# Substitutions in a minibinder against a DUF3127 protein

The target is a bacterial DUF3127 domain-containing protein.

Target sequence: MEITGRLIKKLPQQSGTSTKGEWKKQEFIIETQENFPKKICMNVWGAEKVDELAGYGEGENLKISVNIESREFNQRWYTDVRAWKVERLSEGGQEQAKPRTAGQSEITDPFSSDGGEDDLPF

Starting binder sequence: SFSYEELLNSEAYKKFKKKYQELNDEMDRAMEEKVREVEQQGGEGLEERIEEVIRRIMNEYQGERHLLEEDLEEEFEKQQQ

In silico complex, binder last:
Amino acid sequence: MEITGRLIKKLPQQSGTSTKGEWKKQEFIIETQENFPKKICMNVWGAEKVDELAGYGEGENLKISVNIESREFNQRWYTDVRAWKVERLSEGGQEQAKPRTAGQSEITDPFSSDGGEDDLPF
Amino acid sequence: SFSYEELLNSEAYKKFKKKYQELNDEMDRAMEEKVREVEQQGGEGLEERIEEVIRRIMNEYQGERHLLEEDLEEEFEKQQQ
Repeated sequence: MEITGRLIKKLPQQSGTSTKGEWKKQEFIIETQENFPKKICMNVWGAEKVDELAGYGEGENLKISVNIESREFNQRWYTDVRAWKVERLSEGGQEQAKPRTAGQSEITDPFSSDGGEDDLPF
Repeated sequence: SFSYEELLNSEAYKKFKKKYQELNDEMDRAMEEKVREVEQQGGEGLEERIEEVIRRIMNEYQGERHLLEEDLEEEFEKQQQ
């Protein structure tokens, strides 16, 4: 699933340590470019993706490939919007050729859509 | 080369699924226990405090699941050699 919008804000990085290593996470806010703009809080996981996110500036137009998952607990639903690919959309002064990965980028984050027992992470 | 179907039947994937389910079960138990503790304490902002502990625990376990996903991806890449 792909969402396009303007990067509004990057939230502070988060990290943790386990016996298997360190994890990193960063949340960020995208504003959609519709007649009634919406704000979406998304996140990336992993040091490489967090570093990549640091390379984008506020106000840039982005195309974000996301996996959306919800989990129920205590009669509430908690929704996670995880970005697994971020692409810069060219707008004024930038390279106009977009990557040829647009058709490929929607296909596989093999581990994010584990819909439980009946779905595969690929 | 290592196919998608071979991965699904692999020992690595079976271990991943088992650990993934164990983490989800452990997360649920941790949230239930911590929510019960906060409820017993009572006081002002109870609902907000419950929400905070749930979100914190979910975030920690999402981090652990991410590390499991990295391990499986690494194994799959080795099979592609």

All structures and effects described here come from computation, and none was measured by experiment.

## N to D at position 24

Would this candidate be preferred over the starting binder for engaging the target? No, neither is predicted to bind better. In the binder's second helix, N24 only grazes the target's R71, whereas D24 forms a salt bridge with it. The charges match without evident benefit, so the start remains the working design.

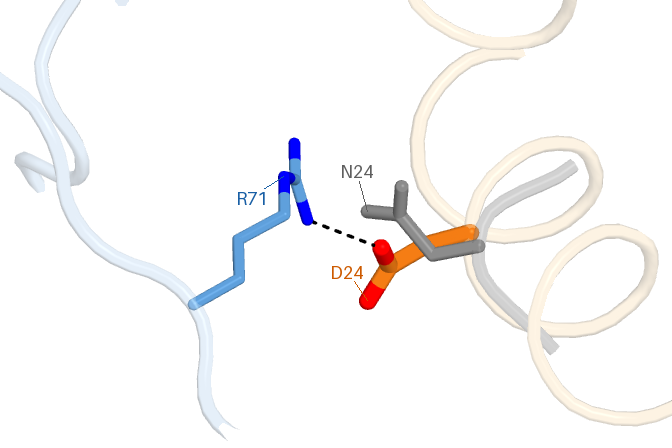
N to D at position 24 near R71, with the old side chain gray, the new one orange and the target blue. These views use one predicted model apiece and draw its polar contacts as dashes; the text goes by what most predictions agree on, which may be fewer bonds.

## V to W at position 35 and N to D at position 59

Does this pair make a better or a worse binder? A worse one, as predicted, and it is dropped. W35 lies against the target's F73 and N74, but binder E32 loses its contact with F73. In the third helix, position 59 trades hydrogen bonds to the target's Q14 and K25 for a salt bridge with K25. Either substitution could be responsible.

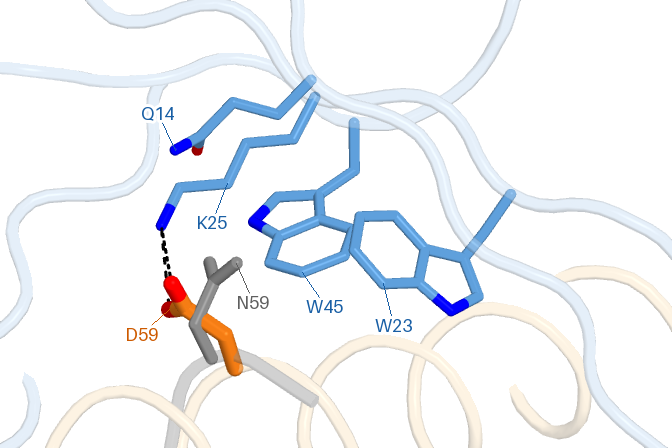
N to D at position 59, with the target's Q14, W23, K25 and W45.

## E to N at position 32

What does this substitution do to the interaction? Nothing notable is predicted, and E32 stays. Both side chains rest against the target's F73, suggesting that this contact needs no negative charge.

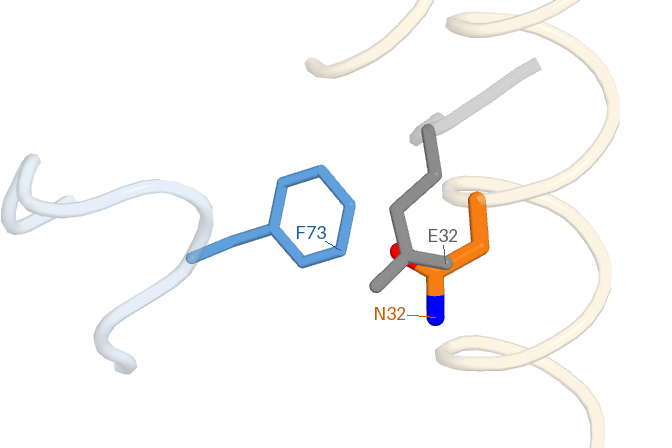
E to N at position 32, beside the target's F73.

## N to E at position 24 and L to P at position 68

Is this candidate better, worse or equivalent? It is predicted to be far worse and is discarded. N24 lay near the target's R71 and L68 against its K20, but the candidate cannot be placed reliably on the target. Proline probably disrupts the third helix, although the pairing prevents separating its effect from that of E24.

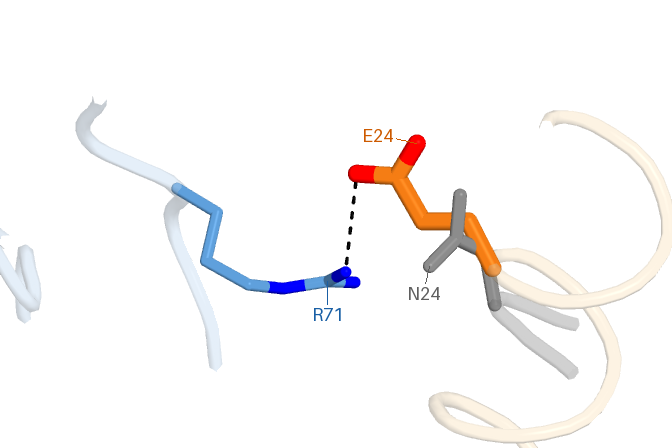
N to E at position 24, with the target's R71.

## L to E at position 7 and I to T at position 50

Would these substitutions be preferred over the working design? No, predicted binding is similar, and neither is kept. L7 and I50 only brush the target's F122 and N74, respectively. Their polar replacements make no lasting contact and the binder shifts, but there was apparently little to lose.

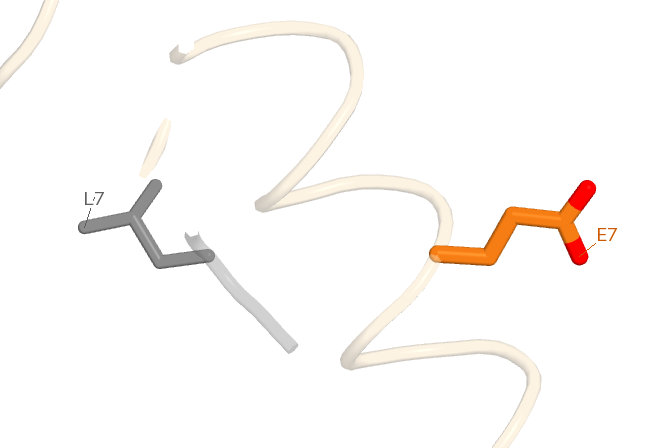
L to E at position 7, with the old binder overlaid on the new pose and no target residue close enough to draw.

## E to I at position 32

Does isoleucine here make a better or a worse binder? Neither, by prediction, so E32 remains. I32 meets the target's F73 as glutamate and asparagine did, and its hydrophobicity brings no clear advantage.

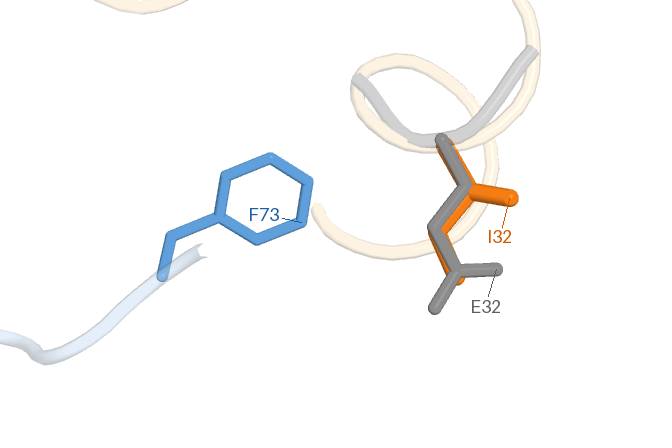
E to I at position 32, beside the target's F73.

## R to L at position 55

How does leucine here affect the interaction? The modelled interaction holds, and R55 is retained. Both residues lie against the target's Y78 from the third helix, so leucine's hydrocarbon plausibly stands in for arginine's nonpolar stem.

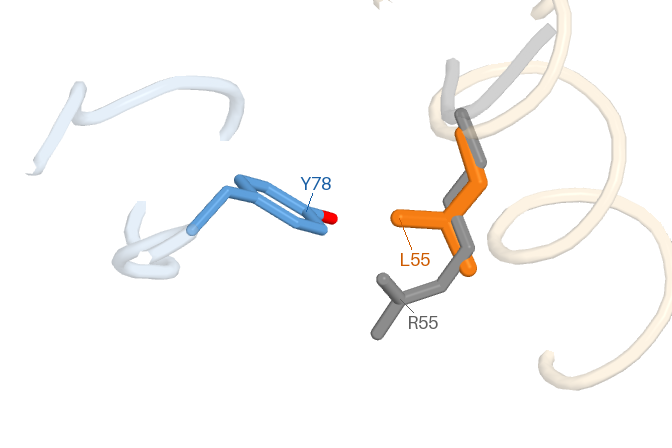
R to L at position 55, next to the target's Y78.

## E to R at position 39 and H to F at position 66

Is this pair better, worse or equivalent? It is predicted to bind better and becomes the working design. R39 just reaches the target's N74, where E39 had no regular partner. F66 keeps histidine's contacts with the target's W45 and G46 and adds W23, while the binder shifts. A nonpolar ring against two tryptophans is a plausible source of the gain, though neither substitution is tested alone.

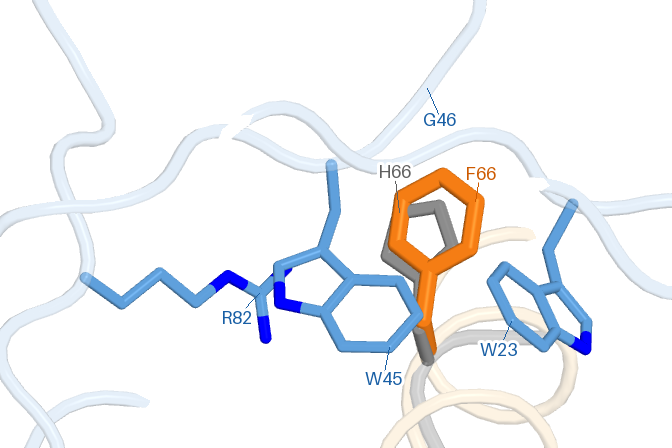
H to F at position 66, with the target's W23, W45, G46 and R82.

## E to K at position 73

Would lysine here be preferred for engaging the target? Yes, it is predicted to bind better and is carried forward. Late in the third helix, E73 touched the target's F111 but sat near its negatively charged D109. K73 lies against the target's F122. Relieving repulsion from the target's acidic tail probably helps.

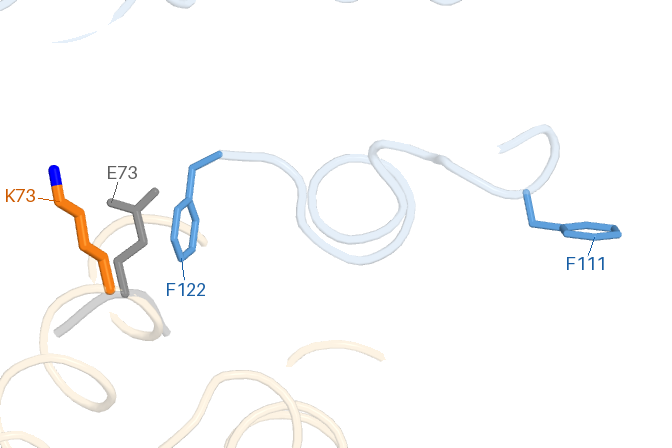
E to K at position 73, with the target's F111 and F122.

## D to N at position 28 and R to Y at position 39

Do these substitutions make a better or a worse binder? Predicted binding stays comparable, and neither is adopted. Position 28 gives up a salt bridge with the target's R71 and merely skims its F73, while Y39 loses arginine's slight contact with N74. Neither lost contact seems essential, which indirectly points to F66 for the earlier gain.

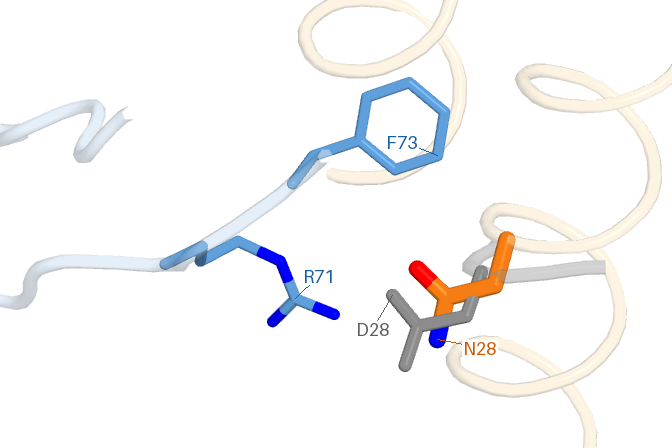
D to N at position 28, with the target's R71 and F73.

## F to T at position 16 and F to H at position 66

What does this pair do to the interaction? It is predicted to loosen it greatly and is rejected. In the second helix, T16 loses phenylalanine's contact with the target's P121. H66 keeps the target's W45 but loses W23 and G46. Nonpolar packing shrinks at two sites, and either or both may explain the drop.

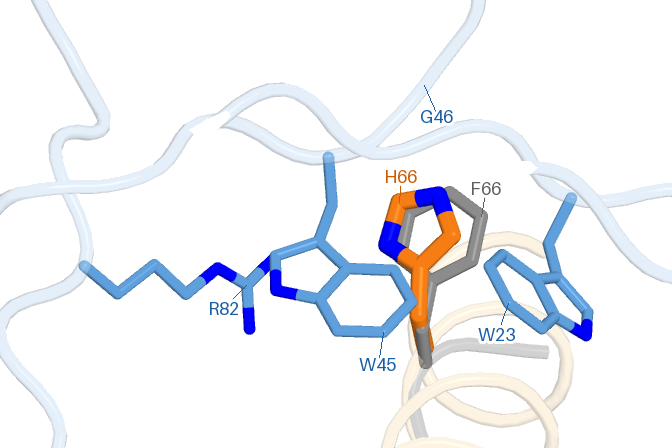
F to H at position 66, with the target's W23, W45, G46 and R82.

## F to Y at position 16

Is tyrosine here better, worse or equivalent? Worse, according to the prediction, so F16 stays. Like threonine, tyrosine fails to hold the contact with the target's P121. An aromatic ring alone is evidently not enough, perhaps because the added hydroxyl fits poorly in this nonpolar spot.

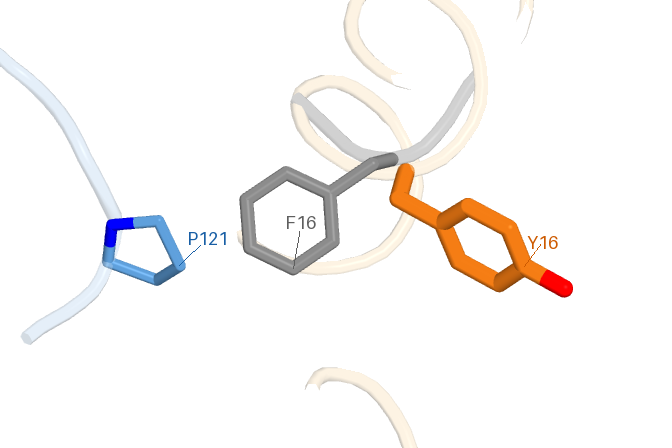
F to Y at position 16, near the target's P121.

## N to L at position 59

Would this candidate be preferred over the working design? Yes, its predicted binding is better, and L59 is kept. Asparagine's hydrogen bonds to the target's Q14 and K25 give way to packing against W23, K25 and W45. Covering the tryptophans that binder F66 also touches seems worth more than polar bonds, consistent with the poor showing of the candidate carrying D59.

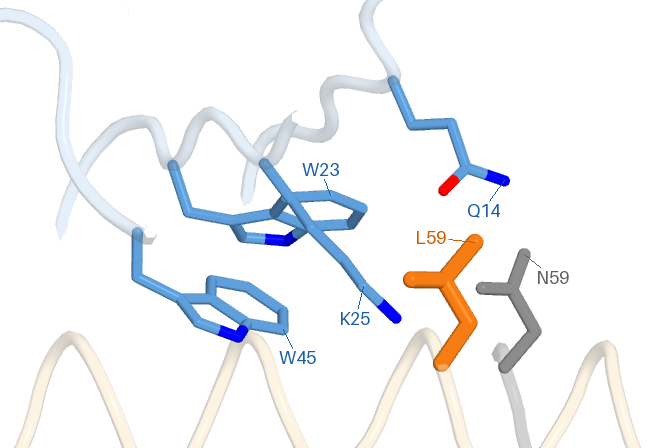
N to L at position 59, with the target's Q14, W23, K25 and W45.

## K to H at position 14 and V to I at position 38

Does this pair make a better or a worse binder? Neither is predicted, and the working design stands. Both positions lie in the second helix and lack a persistent target contact before or after substitution.

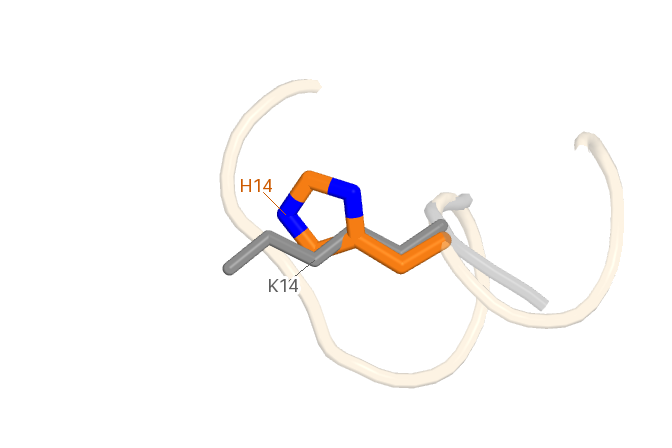
K to H at position 14, with no target residue close enough to draw.

## E to Q at position 44

What does glutamine here do to the interaction? Little changes in the prediction, and E44 is retained. Neither residue consistently reaches the target from this binder loop, which probably explains why the charge is dispensable.

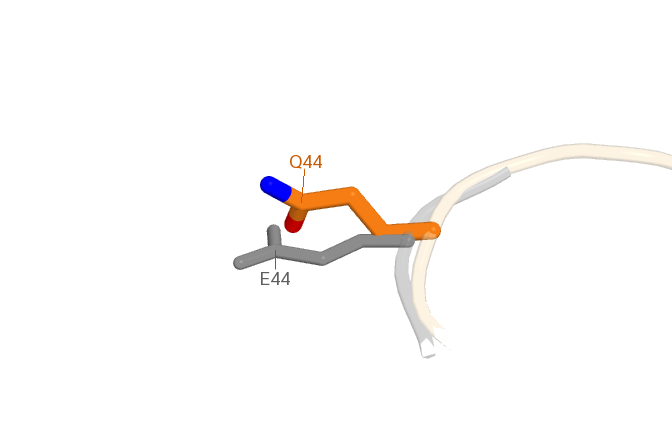
E to Q at position 44, with no target residue close enough to draw.

## E to L at position 69

Is this substitution better, worse or equivalent? It is predicted to be worse and is set aside. Binder E69 forms a salt bridge with the target's R82 and touches P121 and F122, while leucine keeps only P121. Binder Y4, L8 and Y13 also lose contacts with the target's tail. The acid may both balance R82 and help position that tail.

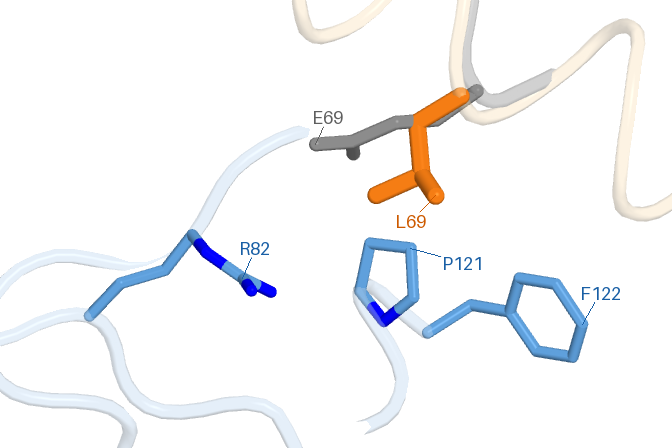
E to L at position 69, with the target's R82, P121 and F122.

## What the predictions favor

The best design combines E to R at position 39, N to L at position 59, H to F at position 66 and E to K at position 73. It is predicted to bind far better than the start, with a confidently modelled interface.

Final binder sequence: SFSYEELLNSEAYKKFKKKYQELNDEMDRAMEEKVREVRQQGGEGLEERIEEVIRRIMLEYQGERFLLEEDLKEEFEKQQQ

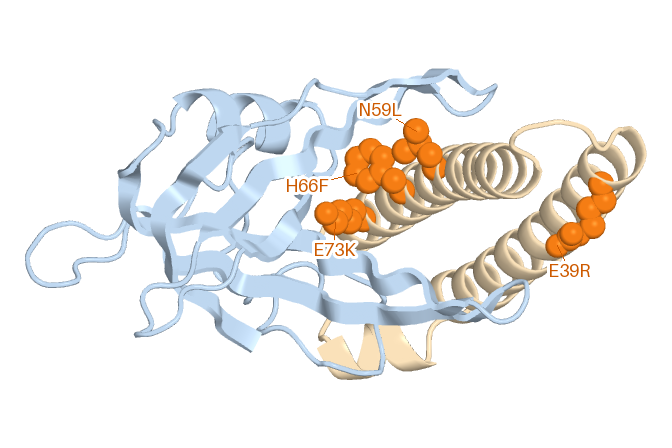
The final complex, with the target pale blue, the binder pale orange and side chains that differ from the start as orange spheres.

The predictions favor nonpolar side chains over the target's W23 and W45, supplied by binder L59 and F66. Along the target's tail, they favor phenylalanine at binder position 16 against P121 and lysine over glutamate at position 73. Position 69 is best left acidic, paired with the target's R82.

Binder M31, I54 and M58 cover the target's F73 and Y78, and E51 pairs with its R76, though these positions are untested. Nearby binder positions 32 and 55 tolerate different chemistries, and an extra salt bridge to the target's R71 offers no predicted gain.

The predictions argue against hydroxyl-bearing residues at position 16, leucine at 69 and, less certainly because they come paired with other substitutions, aspartate at 59, tryptophan at 35 and proline within the third helix.